Researcher: The target is a bacterial 4-carboxymuconolactone decarboxylase, with this sequence: MTDKDLYERGMTVRRSVLGDAHVDRSLERATGFDADFQEFITKTAWGQIWTRPGLDIRTRSMLTIAMLAALGKDGELKLHIRATRNTGVTRDEVKEILMQAAVYAGIPAANHAIALARAVYAEMDEEDTKQQSTSRG

The starting binder is a nanobody, numbered sequentially along its chain: EVQLVESGGGQVETGGSLRLSCQASGSTSSIILMAWFRQRPGKEREFVATILVENGYKTYGSSVKGRFTISRDNAKSTVYLQMNSLKPEDTAVYYCYAVLQGDDSWGQGTQVTVSS

Predicted structure:
């Protein structure tokens, strides 16, 4: 497996999980300062970890949400909550993940994560409504 | 182990349409996603489209979005690429690609030529 092949695998998985719009924006914003780091994440996280046998993409998505909620990583948490539409994790399952986090990571962290999830879901619902209106034209 | 066989390539005029097919065989239950890549003359291989097997979520490269559509036949382990409004810049060898748990697989490619 060449380094370029690993990057292509990683970028393919990354797009499938996070969505084209997010990945396109990340690539457009990349500068010389962070280009090597973005390549590293694409290869190691998306090309290697997310494709390992033993856990499917859905399970990895759930684990990622739990860890980001526990660590208070708001931007990444919102991104991965939105990604559940792609990875097949339901809103009820996100609720259960955050209930679990309340016990093992703390109620304030879980309460904050729940508020973020509500906001993300409201945004997604608004986007879906607008898409229905514009697809009519 | 998964084998991928592309078909449907050929020559078409600018503005025309083609539909590519990719049949997967072997251990197809291990497939996480299927994708199309292309290699234009003198260029590096580039991403065209993906489809997640689990729920059918689709992604596209910016140069083909709105013109190409990826789809999958759930019963036959077959993925399609519907290519509309073709341009000379779409001339390339098109490759089917599958990401498996712990591995990946490439097809041999099918030539698409768009004449001006």
């Amino acid at each position: 497996m060449t380094d370029k092949d690993l990057y292509e695998r990683g970028m393919t998985v990354r797009r499938s999980v996070l969505g084209d719009a997010h990945v396109d924006r990340s690539l457009e914003r990349a500068t010389g300062f962070d280009a090597d780091f973005q390549e590293f994440i694409t290869k190691t996280a998306w090309g290697q970890i997310w494709t390992r046998p033993g856990l499917d993409i859905r399970t990895r998505s759930m684990l990622t949400i739990a860890m980001l909620a526990a660590l208070g990583k708001d931007g990444e948490l919102k991104l991965h909550i939105r990604a559940t539409r792609n990875t097949g994790v339901t809103r009820d399952e996100v609720k259960e993940i955050l209930m679990q986090a309340a016990v093992y990571a703390g109620i304030p962290a879980a309460n904050h994560a729940i508020a973020l999830a509500r906001a993300v879901y409201a945004e997604m619902d608004e986007e879906d409504t607008k898409q229905q209106s514009t697809s009519r034209g | 182990e998964v084998q991928l066989v592309e078909s449907g390539g050929g020559q078409v005029e600018t503005g025309g349409s083609l539909r590519l097919s990719c049949q997967a065989s072997g251990s197809t239950s291990s497939i996480i996603l299927m994708a199309w890549f292309r290699q234009r003359p003198g260029k590096e291989r580039e991403f065209v489209a993906t489809i997640l097997v689990e729920n059918g979520y689709k992604t596209y490269g910016s140069s083909v979005k709105g013109r190409f559509t990826i789809s999958r036949d759930n019963a036959k382990s077959t993925v399609y690429l519907q290519m509309n409004s073709l341009k000379p810049e779409d001339t390339a060898v098109y490759y089917c690609y599958a990401v498996l748990q712990g591995d990946d697989s490439w097809g041999q490619g099918t030539q698409v030529t768009v004449s001006s």

How does it sit on the target?

Modeller: The model cannot place it with confidence. All structures and binding effects here are predictions, and experiments might show otherwise. Each mutant is compared with the template, meaning the best design so far.

Researcher: Is Leu52Glu, in CDR2, a gain-of-affinity swap?

Modeller: No, it reduces predicted affinity. A hydrophobic side chain becomes charged, but neither version has a reliable pose, so contacts cannot explain the drop.

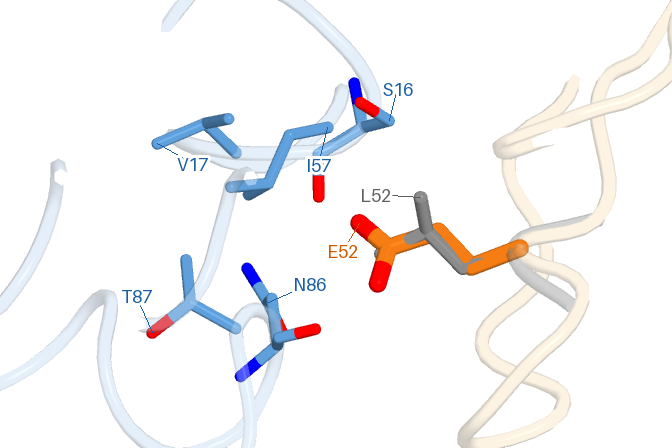
Leu52Glu near target Ser16, Ile57 and Asn86, with the old side chain gray, the new one orange and target residues blue. Dashes in these pictures mark polar contacts in a single prediction; a bond that most other predictions lack is treated as absent in the text.

Researcher: What does Asp103Trp in CDR3 do to binding?

Modeller: Negative, by prediction. A small acid becomes a bulky aromatic, but the pose remains uncertain and so does the cause.

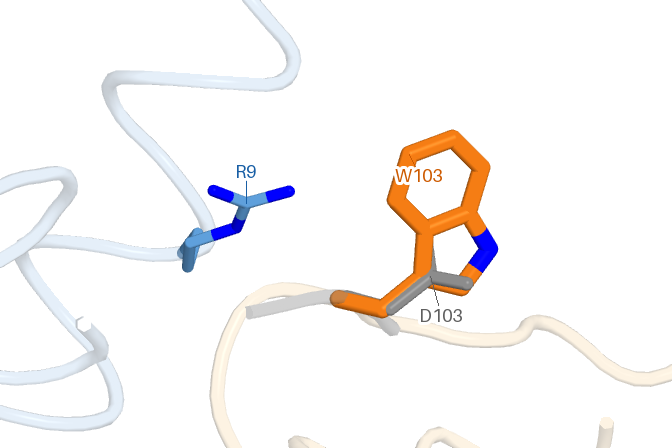
Asp103Trp with target Arg9.

Researcher: In the model, does Glu54His + Thr59His tighten or loosen the complex?

Modeller: Neither; the modelled binding is about the same. With both histidines in CDR2, the nanobody still has no settled position, and we keep the starting design.

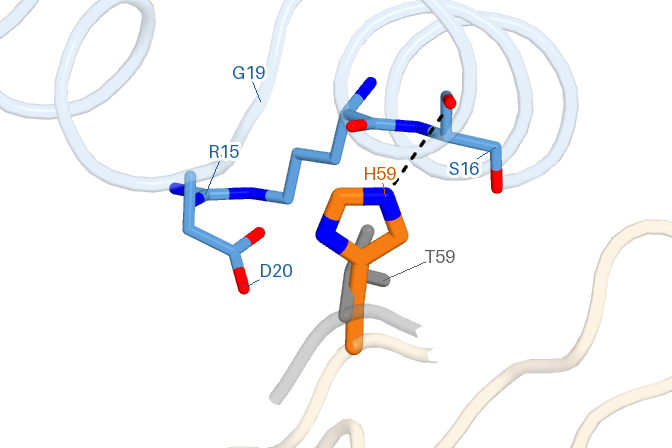
Thr59His with target Arg15, Ser16, Gly19 and Asp20.

Researcher: Is Asn55Thr, in the same loop, deleterious to binding?

Modeller: No, it is predicted to be highly advantageous. A confident pose emerges, with Thr55 hydrogen-bonding to the backbone of target Asn86 and resting against target Thr87. Threonine offers a hydroxyl and a methyl on a compact branch, which plausibly suits a spot with both polar and nonpolar partners. This mutant becomes the template.

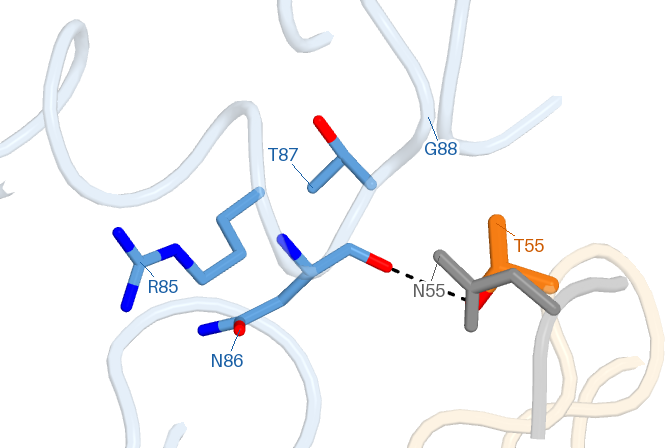
Asn55Thr with target Asn86, Thr87 and Gly88.

Researcher: Would Leu52Tyr tighten or loosen the grip on the target?

Modeller: Loosen it considerably, the model predicts. Leu52 only grazes target Ser16 and Asn86, whereas tyrosine lies against target Ile57, Asn86 and Thr87. Binder Leu33 also reaches target Ser16. However, binder Thr55 loses its packing with target Thr87, binder Ile32 with target Thr51, and binder Val99 with target Val13. The ring seems to make its contacts by dislodging others.

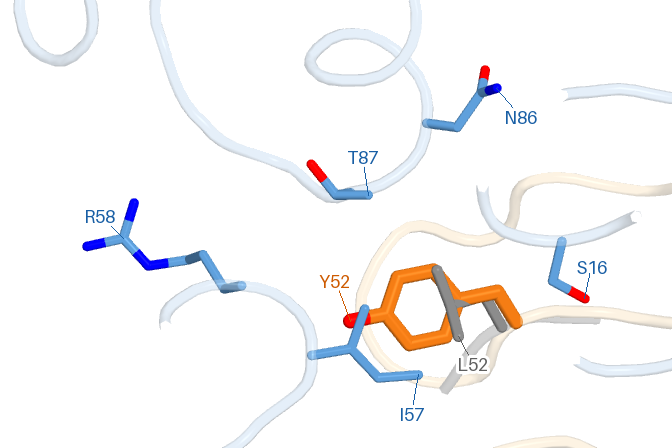
Leu52Tyr with target Ile57, Asn86 and Thr87.

Researcher: Could Gly102Val, in CDR3, weaken the interaction?

Modeller: Yes, it likely weakens it. Gly102 makes a backbone-to-backbone hydrogen bond with target Thr51, which valine trades for contact with target Pro53. Binder residues 100, 101 and 103 gain backbone hydrogen bonds to target Arg9, but binder Val99 leaves target Thr51, and binder Arg45 loses its salt bridge to target Asp5. I infer that glycine allows a close backbone approach that a side chain disturbs.

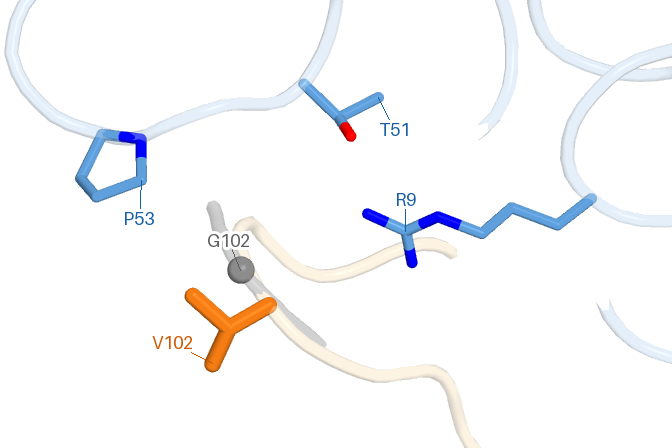
Gly102Val with target Arg9, Thr51 and Pro53.

Researcher: Does the nearby swap Leu100Gln gain affinity?

Modeller: No, predicted affinity is essentially unchanged. Leucine and glutamine each just brush target Thr51, so polarity here probably matters little. Leu100 stays.

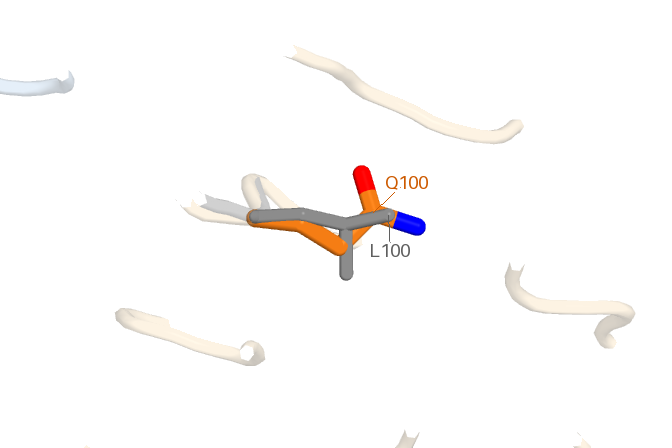
Leu100Gln, with no target residue close enough to be drawn.

Researcher: Briefly, what is the effect of Tyr57Glu in CDR2?

Modeller: Strongly negative in the prediction. Binder Tyr57 spreads across target Ser16, Gly19 and Asn86, while glutamate keeps only the Asn86 contact. A flat ring can cover the exposed backbone at a glycine, which a narrow, charged side chain presumably does poorly.

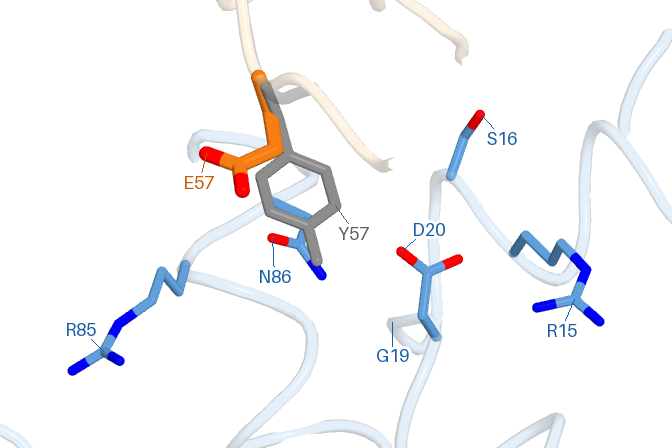
Tyr57Glu with target Ser16, Gly19, Asp20 and Asn86.

Researcher: Does Tyr57Phe + Asp103Gly make the modelled complex tighter or looser?

Modeller: It tightens the modelled complex. Phenylalanine covers target Ser16, Gly19 and Asn86 just as tyrosine does, suggesting the hydroxyl is dispensable. Binder residue 103 has only marginal contact with target Arg9, as either aspartate or glycine. These contacts don't explain the gain, and neither swap can be credited alone. Both go into the template.

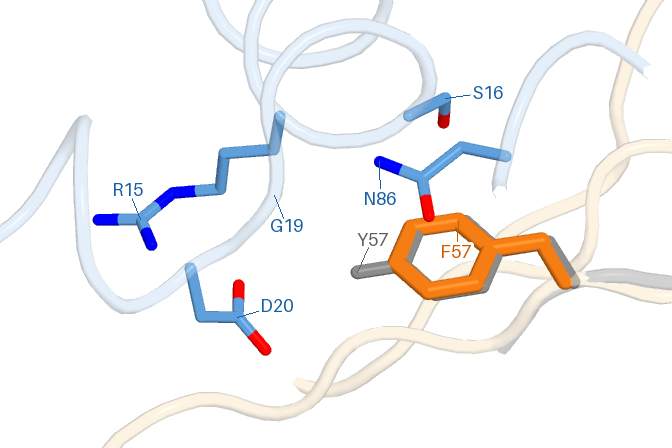
Tyr57Phe with target Ser16, Gly19 and Asn86.

Researcher: Is Thr55Trp + Asp104Thr harmful to binding?

Modeller: Yes, severely so in the model, and the pose becomes unreliable. In the template, Thr55 hydrogen-bonds to the backbone of target Asn86 and nestles against that residue and Thr87. Binder Asp104, in CDR3, forms a salt bridge with target Arg9. Tryptophan may be too large for its site, and threonine lacks the charge for that bridge. Either or both could be responsible.

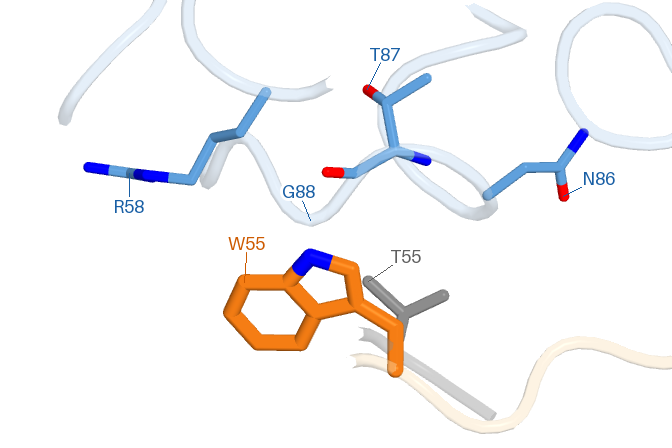
Thr55Trp with target Arg58, Asn86 and Thr87.

Researcher: Would Tyr97Gln + Gly102Gln, both in CDR3, firm up or loosen the grip?

Modeller: It is expected to loosen it greatly. The template has Tyr97 against target Thr12 and Gly102 bonded to the backbone of target Thr51, but the mutant cannot be placed confidently. This fits a preference for glycine at 102, though losing the ring at 97 might be enough by itself.

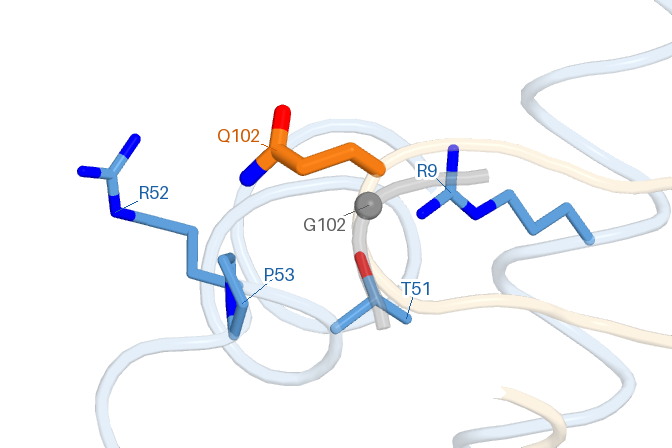
Gly102Gln with target Arg9, Thr51 and Pro53.

Researcher: Could Glu54Met, back in CDR2, weaken the interaction?

Modeller: Unlikely; predicted binding stays similar. Binder Glu54 sits close to another negative charge, target Asp56. Methionine removes that pairing and contacts target Asp56 and Arg58, without clear benefit. Perhaps water screens the repulsion, or nearby Arg58 offsets it. The template keeps Glu54.

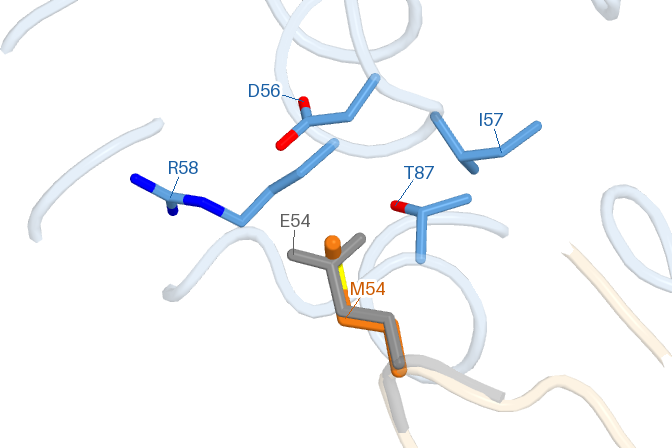
Glu54Met with target Asp56 and Arg58.

Researcher: Is Leu33Ile, in CDR1, a swap that raises affinity?

Modeller: Yes, predicted affinity improves. Leucine meets target Thr12 and Val13, and isoleucine extends that to Ser16, a turn further along the helix. Binder Val99 also gains target Thr12, although binder Ile32 loses its packing with target Thr51, and binder Thr55 with target Asn86. The two side chains are the same size, so isoleucine's branching probably fits the helix surface better. Ile33 joins the template.

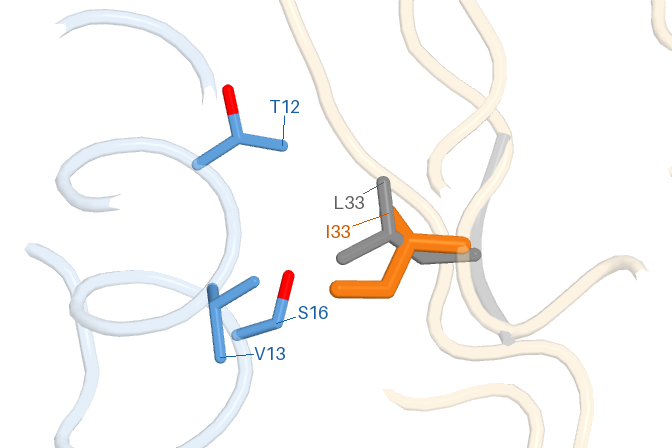
Leu33Ile with target Thr12, Val13 and Ser16.

Researcher: In short, how does Tyr97Asn affect binding?

Modeller: Very negatively, according to the model. Tyrosine leans on target Thr12, which the shorter asparagine hardly reaches. Binder Val99 also loses its hold on target Val13 and Thr51. The ring may therefore support the neighbouring CDR3 packing as well as making its own contact.

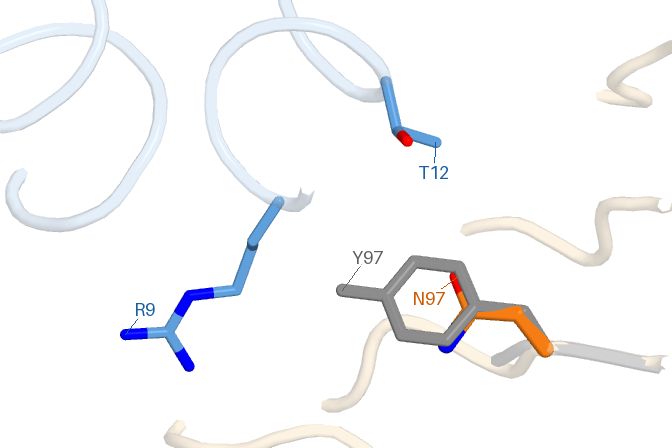
Tyr97Asn with target Arg9 and Thr12.

Researcher: Computationally, does Tyr97Gln + Val99Thr tighten or loosen the complex?

Modeller: It loosens the modelled complex substantially. Unlike tyrosine, Gln97 only skims target Thr12. Val99 fits among target Arg9, Thr12, Val13 and Thr51, while threonine, similar in shape but polar, makes only faint contact with them. Binder Phe37 gains target Glu8, and binder Glu54 stops packing against target Asp56. A need for nonpolar packing is plausible, but valine's share is unclear, since every mutant lacking Tyr97 fares much worse.

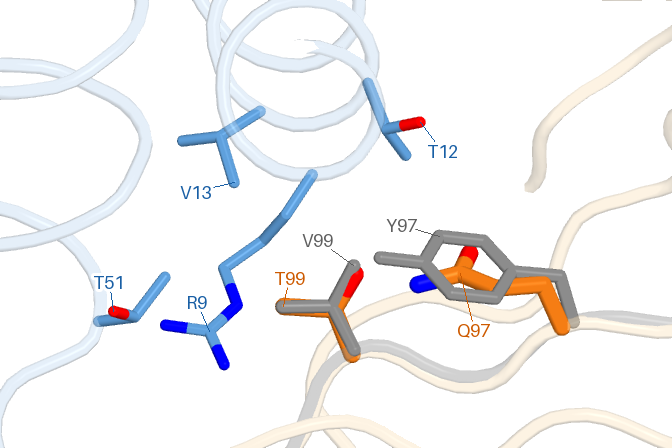
Tyr97Gln + Val99Thr with target Arg9, Thr12, Val13 and Thr51.

Researcher: Which design comes out best overall?

Modeller: The one carrying Leu33Ile + Asn55Thr + Tyr57Phe + Asp103Gly. It has a confident pose and far better predicted binding than the start. Its sequence is: EVQLVESGGGQVETGGSLRLSCQASGSTSSIIIMAWFRQRPGKEREFVATILVETGFKTYGSSVKGRFTISRDNAKSTVYLQMNSLKPEDTAVYYCYAVLQGGDSWGQGTQVTVSS

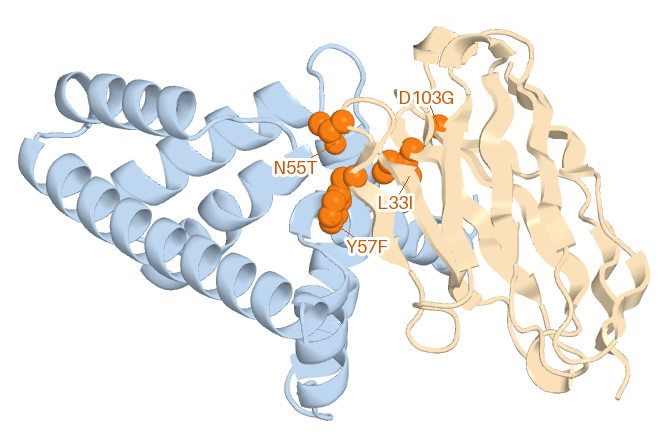
The whole final complex, with the target pale blue, the binder pale orange and the side chains that differ from the start as orange spheres.

Researcher: What does this target want from a binder?

Modeller: The predictions favor close packing along the target helix bearing Arg9, Thr12, Val13 and Ser16. That means a branched hydrophobe at binder position 33, with isoleucine ahead of leucine, an aromatic ring at 97 and probably valine at 99. In CDR2, they favor compact threonine at 55 to bond with the backbone of target Asn86, and an aromatic at 57 over target Ser16, Gly19 and Asn86. In CDR3, they favor glycine at 102 for the backbone bond to target Thr51.

Salt bridges also link binder Glu44 to target Lys4, binder Arg45 to target Asp5 and Glu8, and binder Asp104 to target Arg9, though no mutant isolates their value. Binder positions 54 and 100 appear tolerant.

The predictions argue against glutamate or tyrosine at 52, glutamate at 57, polar amides at 97 and added bulk at 102. Tryptophan is also suspect at 103 and at 55, though the evidence is less firm. New contacts deserve caution whenever they displace the packing already in place.